Reshaping a nanobody's interface with MoaE

The target is MoaE, a molybdenum cofactor biosynthesis protein from Chloroflexota, or possibly one domain of it.

Target sequence: MVETRREDFCVDEIIKKMKSPKSGALSIYLGTVREFPEGVGLEFEESSRAAQILGEIRERAIDRFEVEDVAIIHRVGFLGISENIVLVAVSAAHRESAFSACKSIIDDIKDLHKSWGREVWKQKST

The binder is a 113-residue nanobody with this starting sequence: DVQLQASGGGSVQAGGSLRLSCVASQNNPDFYFLGWYRQVPGSQRERVALIYGKTTMYAGSVEGRFTISRDNAKNSIYLQMNNLKPEDSAVYYCRARSDGDYWGQGTQVTVSS

Predicted starting complex, target first:
Amino acid sequence: MVETRREDFCVDEIIKKMKSPKSGALSIYLGTVREFPEGVGLEFEESSRAAQILGEIRERAIDRFEVEDVAIIHRVGFLGISENIVLVAVSAAHRESAFSACKSIIDDIKDLHKSWGREVWKQKST
Amino acid sequence: DVQLQASGGGSVQAGGSLRLSCVASQNNPDFYFLGWYRQVPGSQRERVALIYGKTTMYAGSVEGRFTISRDNAKNSIYLQMNNLKPEDSAVYYCRARSDGDYWGQGTQVTVSS
């Protein structure tokens, strides 16, 4: 499952959907907006190309690693400090595949963020 | 080991065009990520264009003017740069990822007004 949305997501709901009798491991990554000097948040514009790349990241992870399922849910719009950005969930029979695939997915998403994400700064005053 | 060799930089007047090339030392069909980056001294390196699998994406400042492409038969990655502006002046670096992460040595682009 790959989804982009403006509204926040519920991690627990995604975990419940991804459980399977064939899976003994579920790896979760939650990316959130970290504070940065003079910043108020991040902006991710709606982008069909970014959504397509997220889909290809998922397909590549499934092709490369022994995993049962991959979910990527990424928010769009303005995200303030500490707000959720992205959820990556990977289910697999064994933990090593789940961790390895999850890390590979995160690394690719961070590279995508450099073209897609934009830092939003405090308006200058004084 | 894969090595990337960048070329095609040079000096051009504003409005002109250049084509950058990046040749890989061997054919690697497993390159799933290809990119072009640029850097001005004293600034962070910025990504200008990428290919991930079948999808391309561009920085807003170059969209509509730059085109990234690949030619697997020539083990090459290209950046076609049209309607160049003085702010496009930088060292341009190619990048390719597979199991490893490979960078070219850079090629200077200088655009004069």
């Amino acid at each position: 499952m790959v989804e982009t949305r403006r509204e926040d997501f519920c991690v627990d709901e995604i975990i419940k959907k991804m459980k399977s009798p064939k899976s003994g491991a579920l790896s979760i990554y939650l990316g959130t907006v970290r504070e940065f000097p003079e910043g108020v948040g991040l902006e991710f514009e709606e982008s069909s190309r970014a959504a397509q790349i997220l889909g290809e990241i998922r397909e590549r992870a499934i092709d490369r690693f022994e995993v049962e399922d991959v979910a990527i849910i990424h928010r769009v719009g303005f995200l303030g400090i500490s707000e959720n950005i992205v959820l990556v969930a990977v289910s697999a029979a064994h933990r090593e595949s789940a961790f390895s695939a999850c890390k590979s997915i995160i690394d690719d998403i961070k590279d995508l963020h450099k073209s897609w994400g934009r830092e939003v700064w405090k308006q200058k005053s004084t | 080991d894969v090595q990337l060799q960048a070329s095609g930089g040079g000096s051009v007047q504003a409005g002109g065009s250049l084509r950058l090339s990046c040749v890989a030392s061997q054919n690697n069909p497993d390159f799933y990520f290809l990119g072009w980056y640029r850097q001005v001294p004293g600034s962070q390196r910025e990504r200008v264009a990428l290919i991930y699998g079948k999808t391309t994406m561009y920085a807003g400042s170059v969209e509509g003017r730059f085109t990234i492409s690949r030619d697997n038969a020539k083990n090459s990655i290209y950046l076609q740069m049209n309607n160049l502006k003085p702010e496009d002046s930088a060292v341009y670096y190619c990048r390719a990822r597979s199991d490893g992460d490979y960078w070219g040595q850079g090629t200077q682009v200088t655009v004069s007004s």

The site is helical, and its target residues include the basic Arg49, Arg60, Arg64 and Lys114, the acidic Glu56, Asp108 and Asp111, and the hydrophobic Ile53, Ile57 and Leu112. All structures and binding outcomes here are computed, not measured. Numbering runs sequentially along each chain, without an antibody scheme. Each candidate changes the template, meaning the best binder so far, and is compared with it.

1. Problem: In the binder's CDR2, Lys54 and Thr55 hydrogen-bond to target Glu56, Thr55 rests on target Arg49 and Ile53, and Met57 on target Ile53 and Trp116. Does the candidate with p.Lys54Gly, p.Thr55Val and p.Met57Leu gain or lose affinity? Solution: It loses a great deal of predicted affinity, and no reliable pose emerges. Removing the Thr55 hydroxyl may matter, but the three changes cannot be separated.

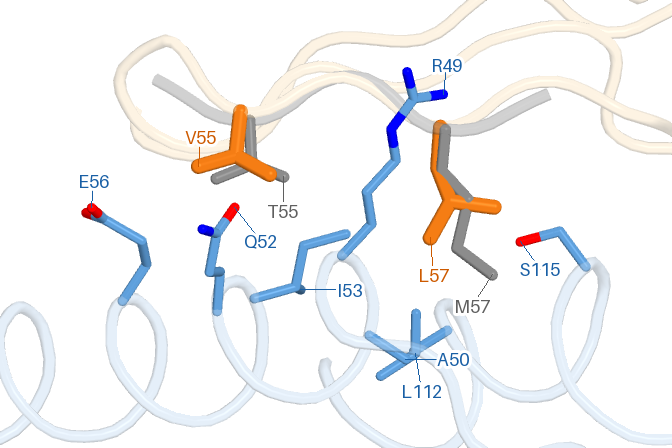
Changes p.Met57Leu and p.Thr55Val near target Arg49, Ile53 and Glu56, with old side chains gray, new ones orange and target residues blue. The close-ups each come from a single predicted structure, whose polar contacts are dashed; some don't hold up in repeat predictions, and the text doesn't count them.

2. Problem: CDR2 Tyr52 lies against target Ile53, Glu56 and Ile57 and hydrogen-bonds to target Asp108. Binder Tyr58 grazes target Arg49, and CDR3 Arg95 pairs with target Asp111. Do p.Tyr52Leu, p.Tyr58Phe and p.Arg95Leu make a weaker or stronger partner? Solution: Far weaker, the model suggests, and the docking is uncertain. Losing the hydrogen bond, the salt bridge or both could be responsible.

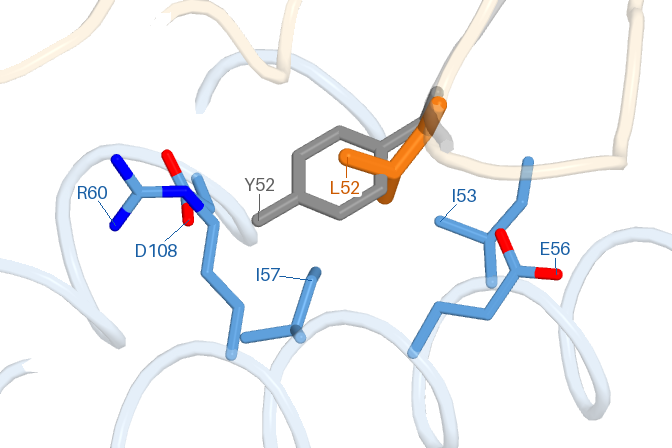
Change p.Tyr52Leu beside target Ile53, Ile57 and Asp108.

3. Problem: Would p.Tyr52Lys alone, replacing the ring that lies on target Ile53 and Ile57 and bonds to target Asp108, disrupt binding? Solution: Yes, predicted binding is severely disrupted, with no dependable pose. Despite the acids nearby, a flexible, charged chain probably cannot replace the ring's broad packing.

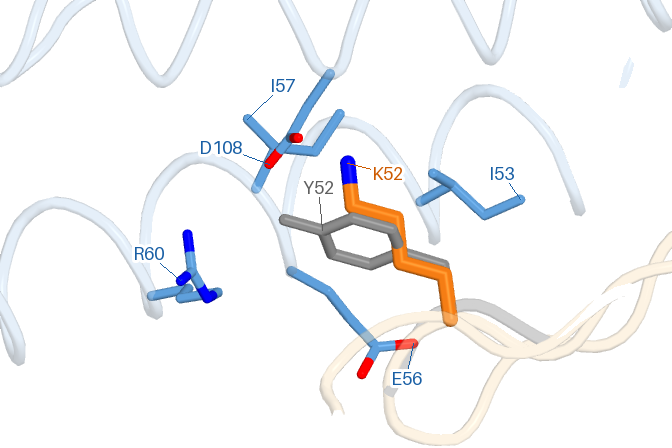
Change p.Tyr52Lys overlaid on the template's pose, near target Glu56, Ile57 and Asp108.

4. Problem: CDR1 Tyr32 leans on target Arg60 and, like binder Tyr52, hydrogen-bonds to target Asp108. Binder Gly53 skims target Glu56. Is the candidate with p.Tyr32Lys, p.Tyr52Thr and p.Gly53Leu worth pursuing? Solution: No, it is predicted to bind much worse, and its placement is unresolved. Losing Tyr52 is a plausible cause, though the other changes may contribute.

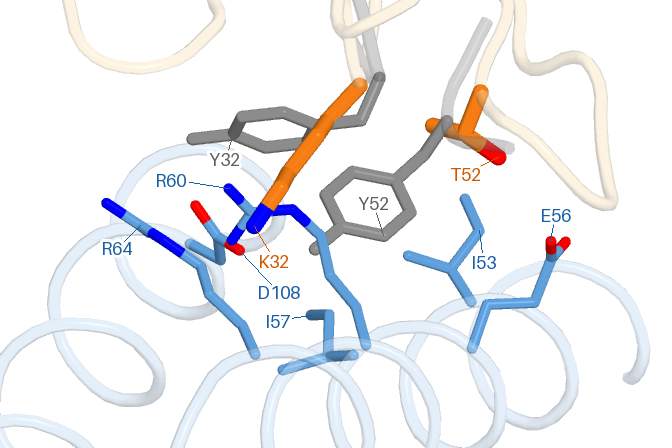
Changes p.Tyr52Thr and p.Tyr32Lys overlaid on the template's pose, near target Arg60 and Asp108.

5. Problem: Binder Thr56 makes a backbone hydrogen bond with target Arg49, Met57 touches target Ile53 and Trp116, and Arg97 bridges target Asp108 and Asp111. Explain what p.Thr56Ser, p.Met57Leu and p.Arg97Lys do to binding. Solution: They enhance predicted binding, and all three enter the template. Ser56 only brushes target Arg49, Leu57 keeps target Ile53, Lys97 keeps target Asp111, and binder Phe33 now meets Asp111 too. These mostly reduced contacts do not explain the gain, and no single change can take the credit.

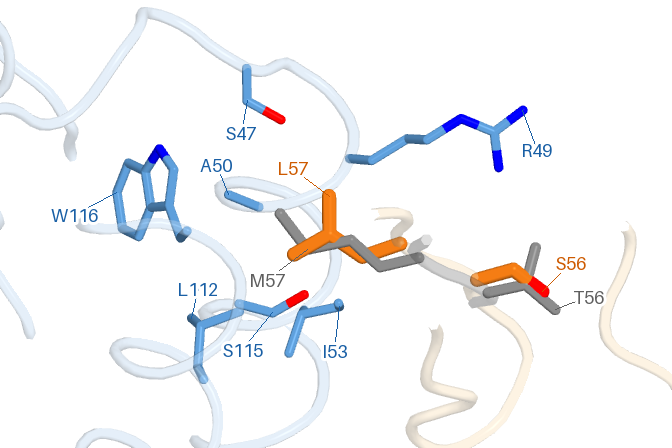
Changes p.Met57Leu and p.Thr56Ser near target Arg49, Ile53 and Trp116.

6. Problem: CDR1 Pro29 has no lasting contact with the target. Could p.Pro29Ile give a tighter hold? Solution: No, the modelled hold stays similar, so proline remains. Ile29 makes no lasting contact either, which probably explains the indifference, although binder Arg95 is no longer close to the like-charged target Lys114.

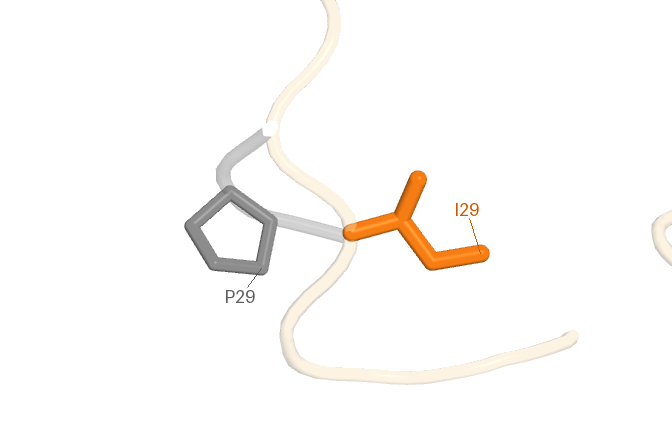
Change p.Pro29Ile, with no target residue near enough to draw.

7. Problem: Binder Tyr52 bonds to target Asp108, Leu57 sits on target Ile53, and Tyr58 now grazes target Ser115. Tell me whether p.Tyr52Leu, p.Leu57Arg and p.Tyr58Asp together raise or lower affinity. Solution: Computed affinity falls sharply, leaving no convincing pose. Removing the Tyr52 ring and placing a charge by target Ile53 are both suspects.

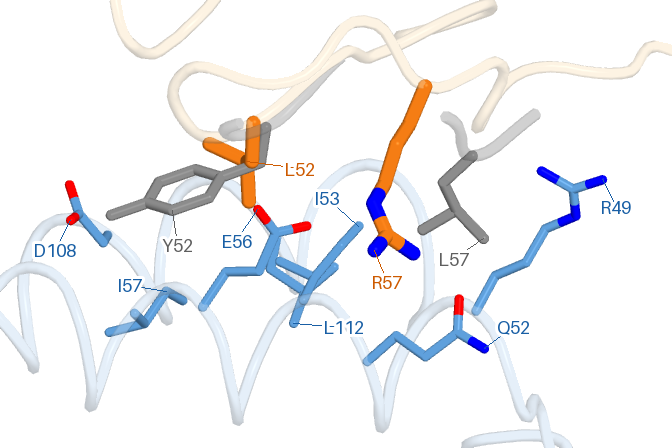
Changes p.Tyr52Leu and p.Leu57Arg overlaid on the template's pose, near target Arg49, Ile53 and Asp108.

8. Problem: CDR2 Gly53 hardly reaches target Glu56. Is the p.Gly53Met candidate a weaker or stronger partner? Solution: Stronger, by prediction, and it becomes the template. Met53 lies against target Glu56 and Arg60, probably covering the hydrocarbon stems of these charged residues, which glycine leaves open.

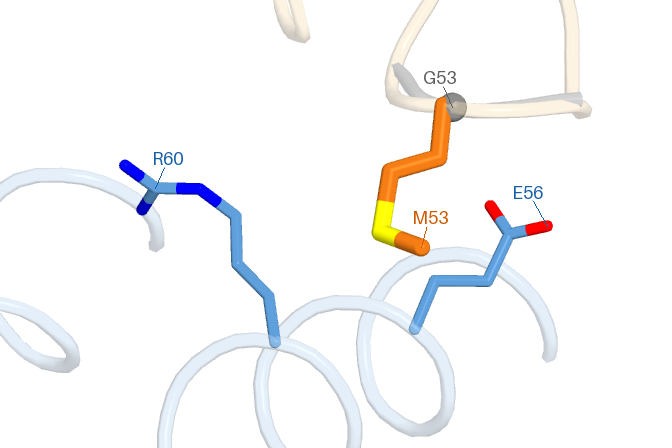
Change p.Gly53Met beside target Glu56 and Arg60.

9. Problem: Binder Thr55 nestles against target Arg49 and Ile53 and hydrogen-bonds to target Glu56. Would p.Thr55Gln disrupt binding? Solution: Yes, modelled binding suffers badly. Gln55 touches target Gln52 and Ile53 but gives up Arg49 and the Glu56 bond, and new contacts between binder Arg47 and target Asp111 do not compensate. Threonine's short reach seems to place its hydroxyl well.

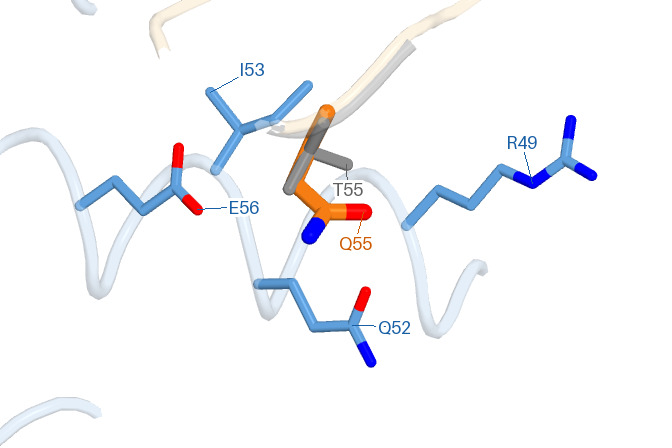
Change p.Thr55Gln among target Arg49, Gln52, Ile53 and Glu56.

10. Problem: Binder Leu57 now rests on target Ile53 and Ser115. Is p.Leu57Gln worth pursuing for binding? Solution: No, it is expected to bind far worse, and no trustworthy pose is found. A polar amide is probably a poor cover for target Ile53, where methionine and leucine both fit.

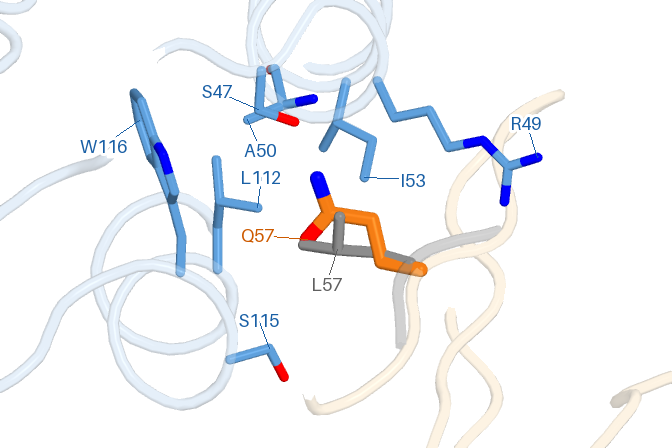
Change p.Leu57Gln overlaid on the template's pose, near target Ile53, Leu112 and Ser115.

11. Problem: Explain what p.Thr55Lys, replacing the hydroxyl bonded to target Glu56 beside target Arg49 and Ile53, does to binding. Solution: It greatly impairs predicted binding and leaves the pose in doubt. Like glutamine, lysine may be too long here, and target Arg49 could also repel it.

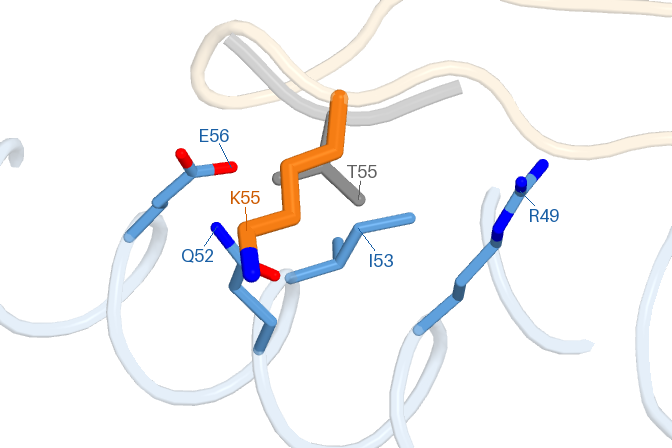
Change p.Thr55Lys overlaid on the template's pose, near target Arg49, Ile53 and Glu56.

12. Problem: CDR2 Leu50 only lightly touches target Ile53 and Ser115. Could p.Leu50Glu tighten the hold? Solution: No, the computed hold is about the same, and leucine stays. Glu50 hydrogen-bonds to target Ser115 and binder Tyr52 to target Arg60, while binder Tyr32 and Arg95 release target Asp108 and Asp111, respectively. Gains and losses may cancel.

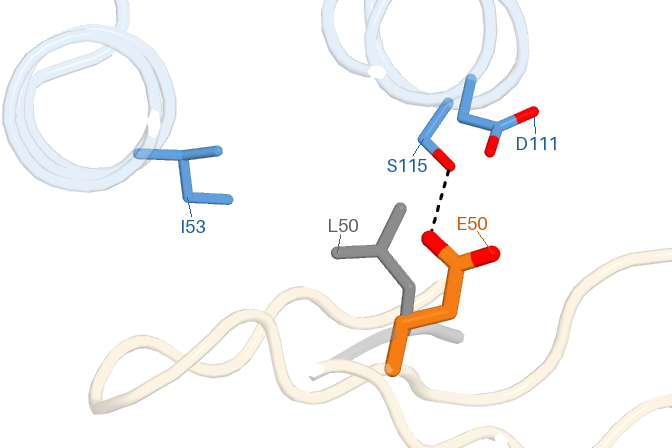
Change p.Leu50Glu near target Ile53, Asp111 and Ser115.

13. Problem: CDR2 Ser56 just brushes target Arg49. Tell me whether the p.Ser56Asp candidate gains or loses affinity. Solution: Neither; predicted affinity is essentially unchanged, so serine stays. Asp56 forms a salt bridge and a backbone hydrogen bond with target Arg49, and binder Lys97 pairs with target Asp108. The cost of shedding water from these charges may offset their attraction.

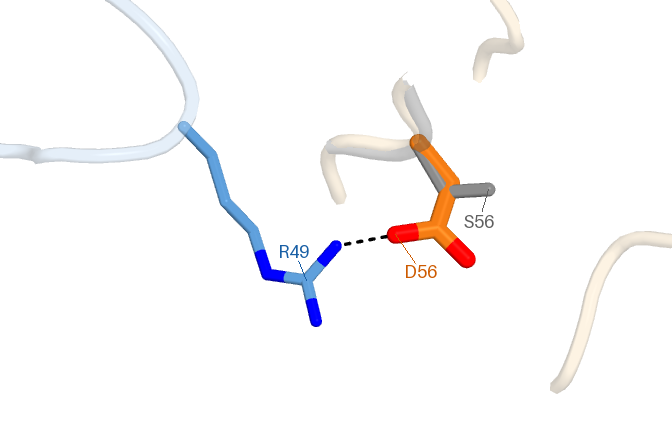
Change p.Ser56Asp beside target Arg49.

14. Problem: Binder Tyr52 spans target Ile53, Glu56, Ile57 and Asp108. Does p.Tyr52His make a weaker or stronger partner? Solution: Weaker, according to the model. His52 keeps the first three contacts and hydrogen-bonds to target Glu56 but misses Asp108, while binder Met53 leaves target Arg60. A smaller ring seems to preserve much of the packing without tyrosine's reach.

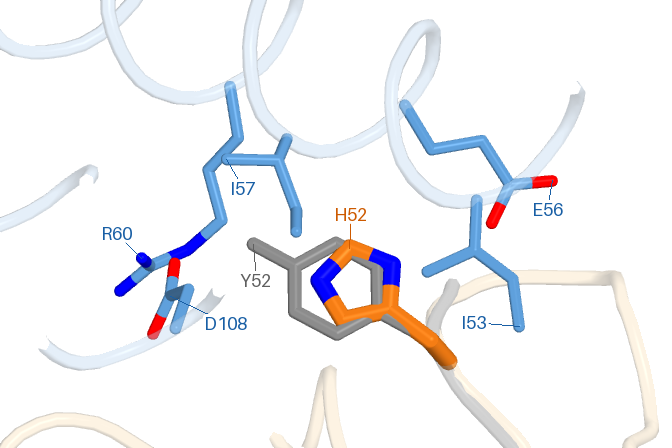
Change p.Tyr52His among target Ile53, Glu56, Ile57 and Asp108.

15. Problem: Binder Tyr32 contacts target Arg60 and Asp108, Leu50 skims target Ile53 and Ser115, and CDR3 Ser98 grazes target Arg60. Would p.Tyr32Ile, p.Leu50Arg and p.Ser98Val disrupt binding? Solution: Yes, predicted binding drops steeply, with no credible pose. Arginine might crowd the interface at position 50, but its effect is not isolated.

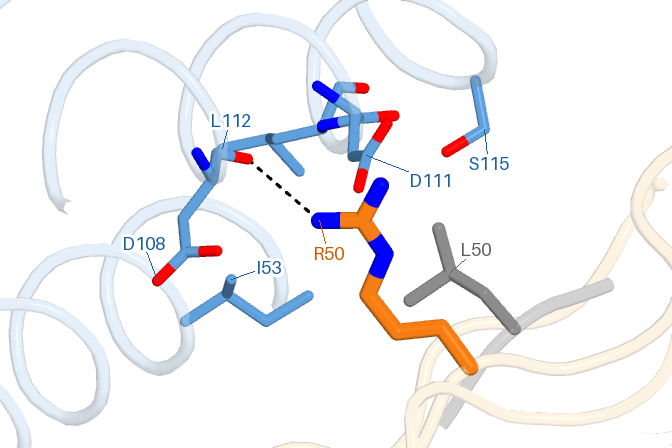
Change p.Leu50Arg near target Ile53, Asp111 and Ser115.

16. Problem: Binder Tyr32 presses on target Arg60 and hydrogen-bonds to target Asp108. Is p.Tyr32Gly worth pursuing? Solution: Yes, it is predicted to bind better and becomes the template. Gly32 scarcely meets target Arg60, but binder Asp30 gains a backbone hydrogen bond to Arg60 and a salt bridge with target Arg64. Glycine may let CDR1 settle closer, outweighing the lost tyrosine and the loss of binder Met53's contact with target Arg60 and Arg95's with target Asp111.

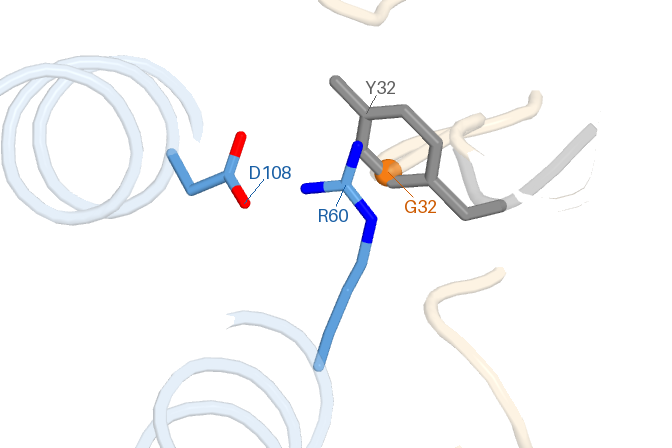
Change p.Tyr32Gly near target Arg60 and Asp108.

Candidate 16 is the best overall, carrying p.Tyr32Gly, p.Gly53Met, p.Thr56Ser, p.Met57Leu and p.Arg97Lys. Its modelled interface is confident, and its predicted binding far exceeds that of the starting design.

Final sequence: DVQLQASGGGSVQAGGSLRLSCVASQNNPDFGFLGWYRQVPGSQRERVALIYMKTSLYAGSVEGRFTISRDNAKNSIYLQMNNLKPEDSAVYYCRAKSDGDYWGQGTQVTVSS

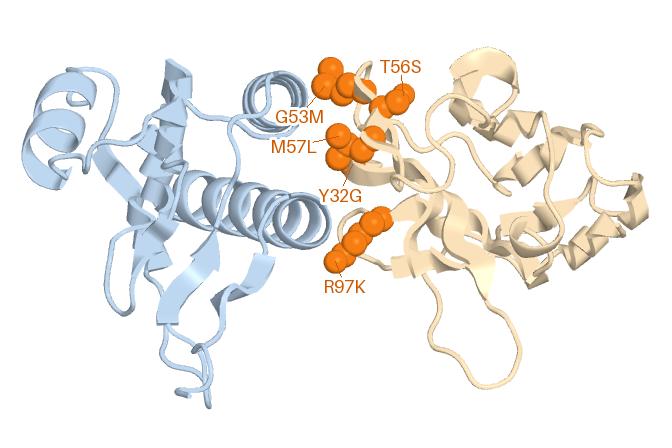
The final complex, with the target pale blue, the binder pale orange and side chains differing from the start as orange spheres.

The predictions favor a binder whose CDR2 covers target Ile53 and bonds to the charged residues around it. That means tyrosine at 52 to reach target Asp108, compact threonine at 55 for target Glu56, and a hydrophobic residue such as leucine at 57. Methionine improves on glycine at 53, and glycine on tyrosine at 32. Around this core, binder Asp30 and Asp99 pair with target Arg64, Lys97 with target Asp111, and framework Glu63 with target Arg49, while binder Phe33 adds packing and Arg47 bonds to target Ser115.

The predictions argue against replacing Tyr52, lengthening residue 55 or making residue 57 polar. Added acids at binder positions 50 and 56 form new bonds but bring no clear predicted gain.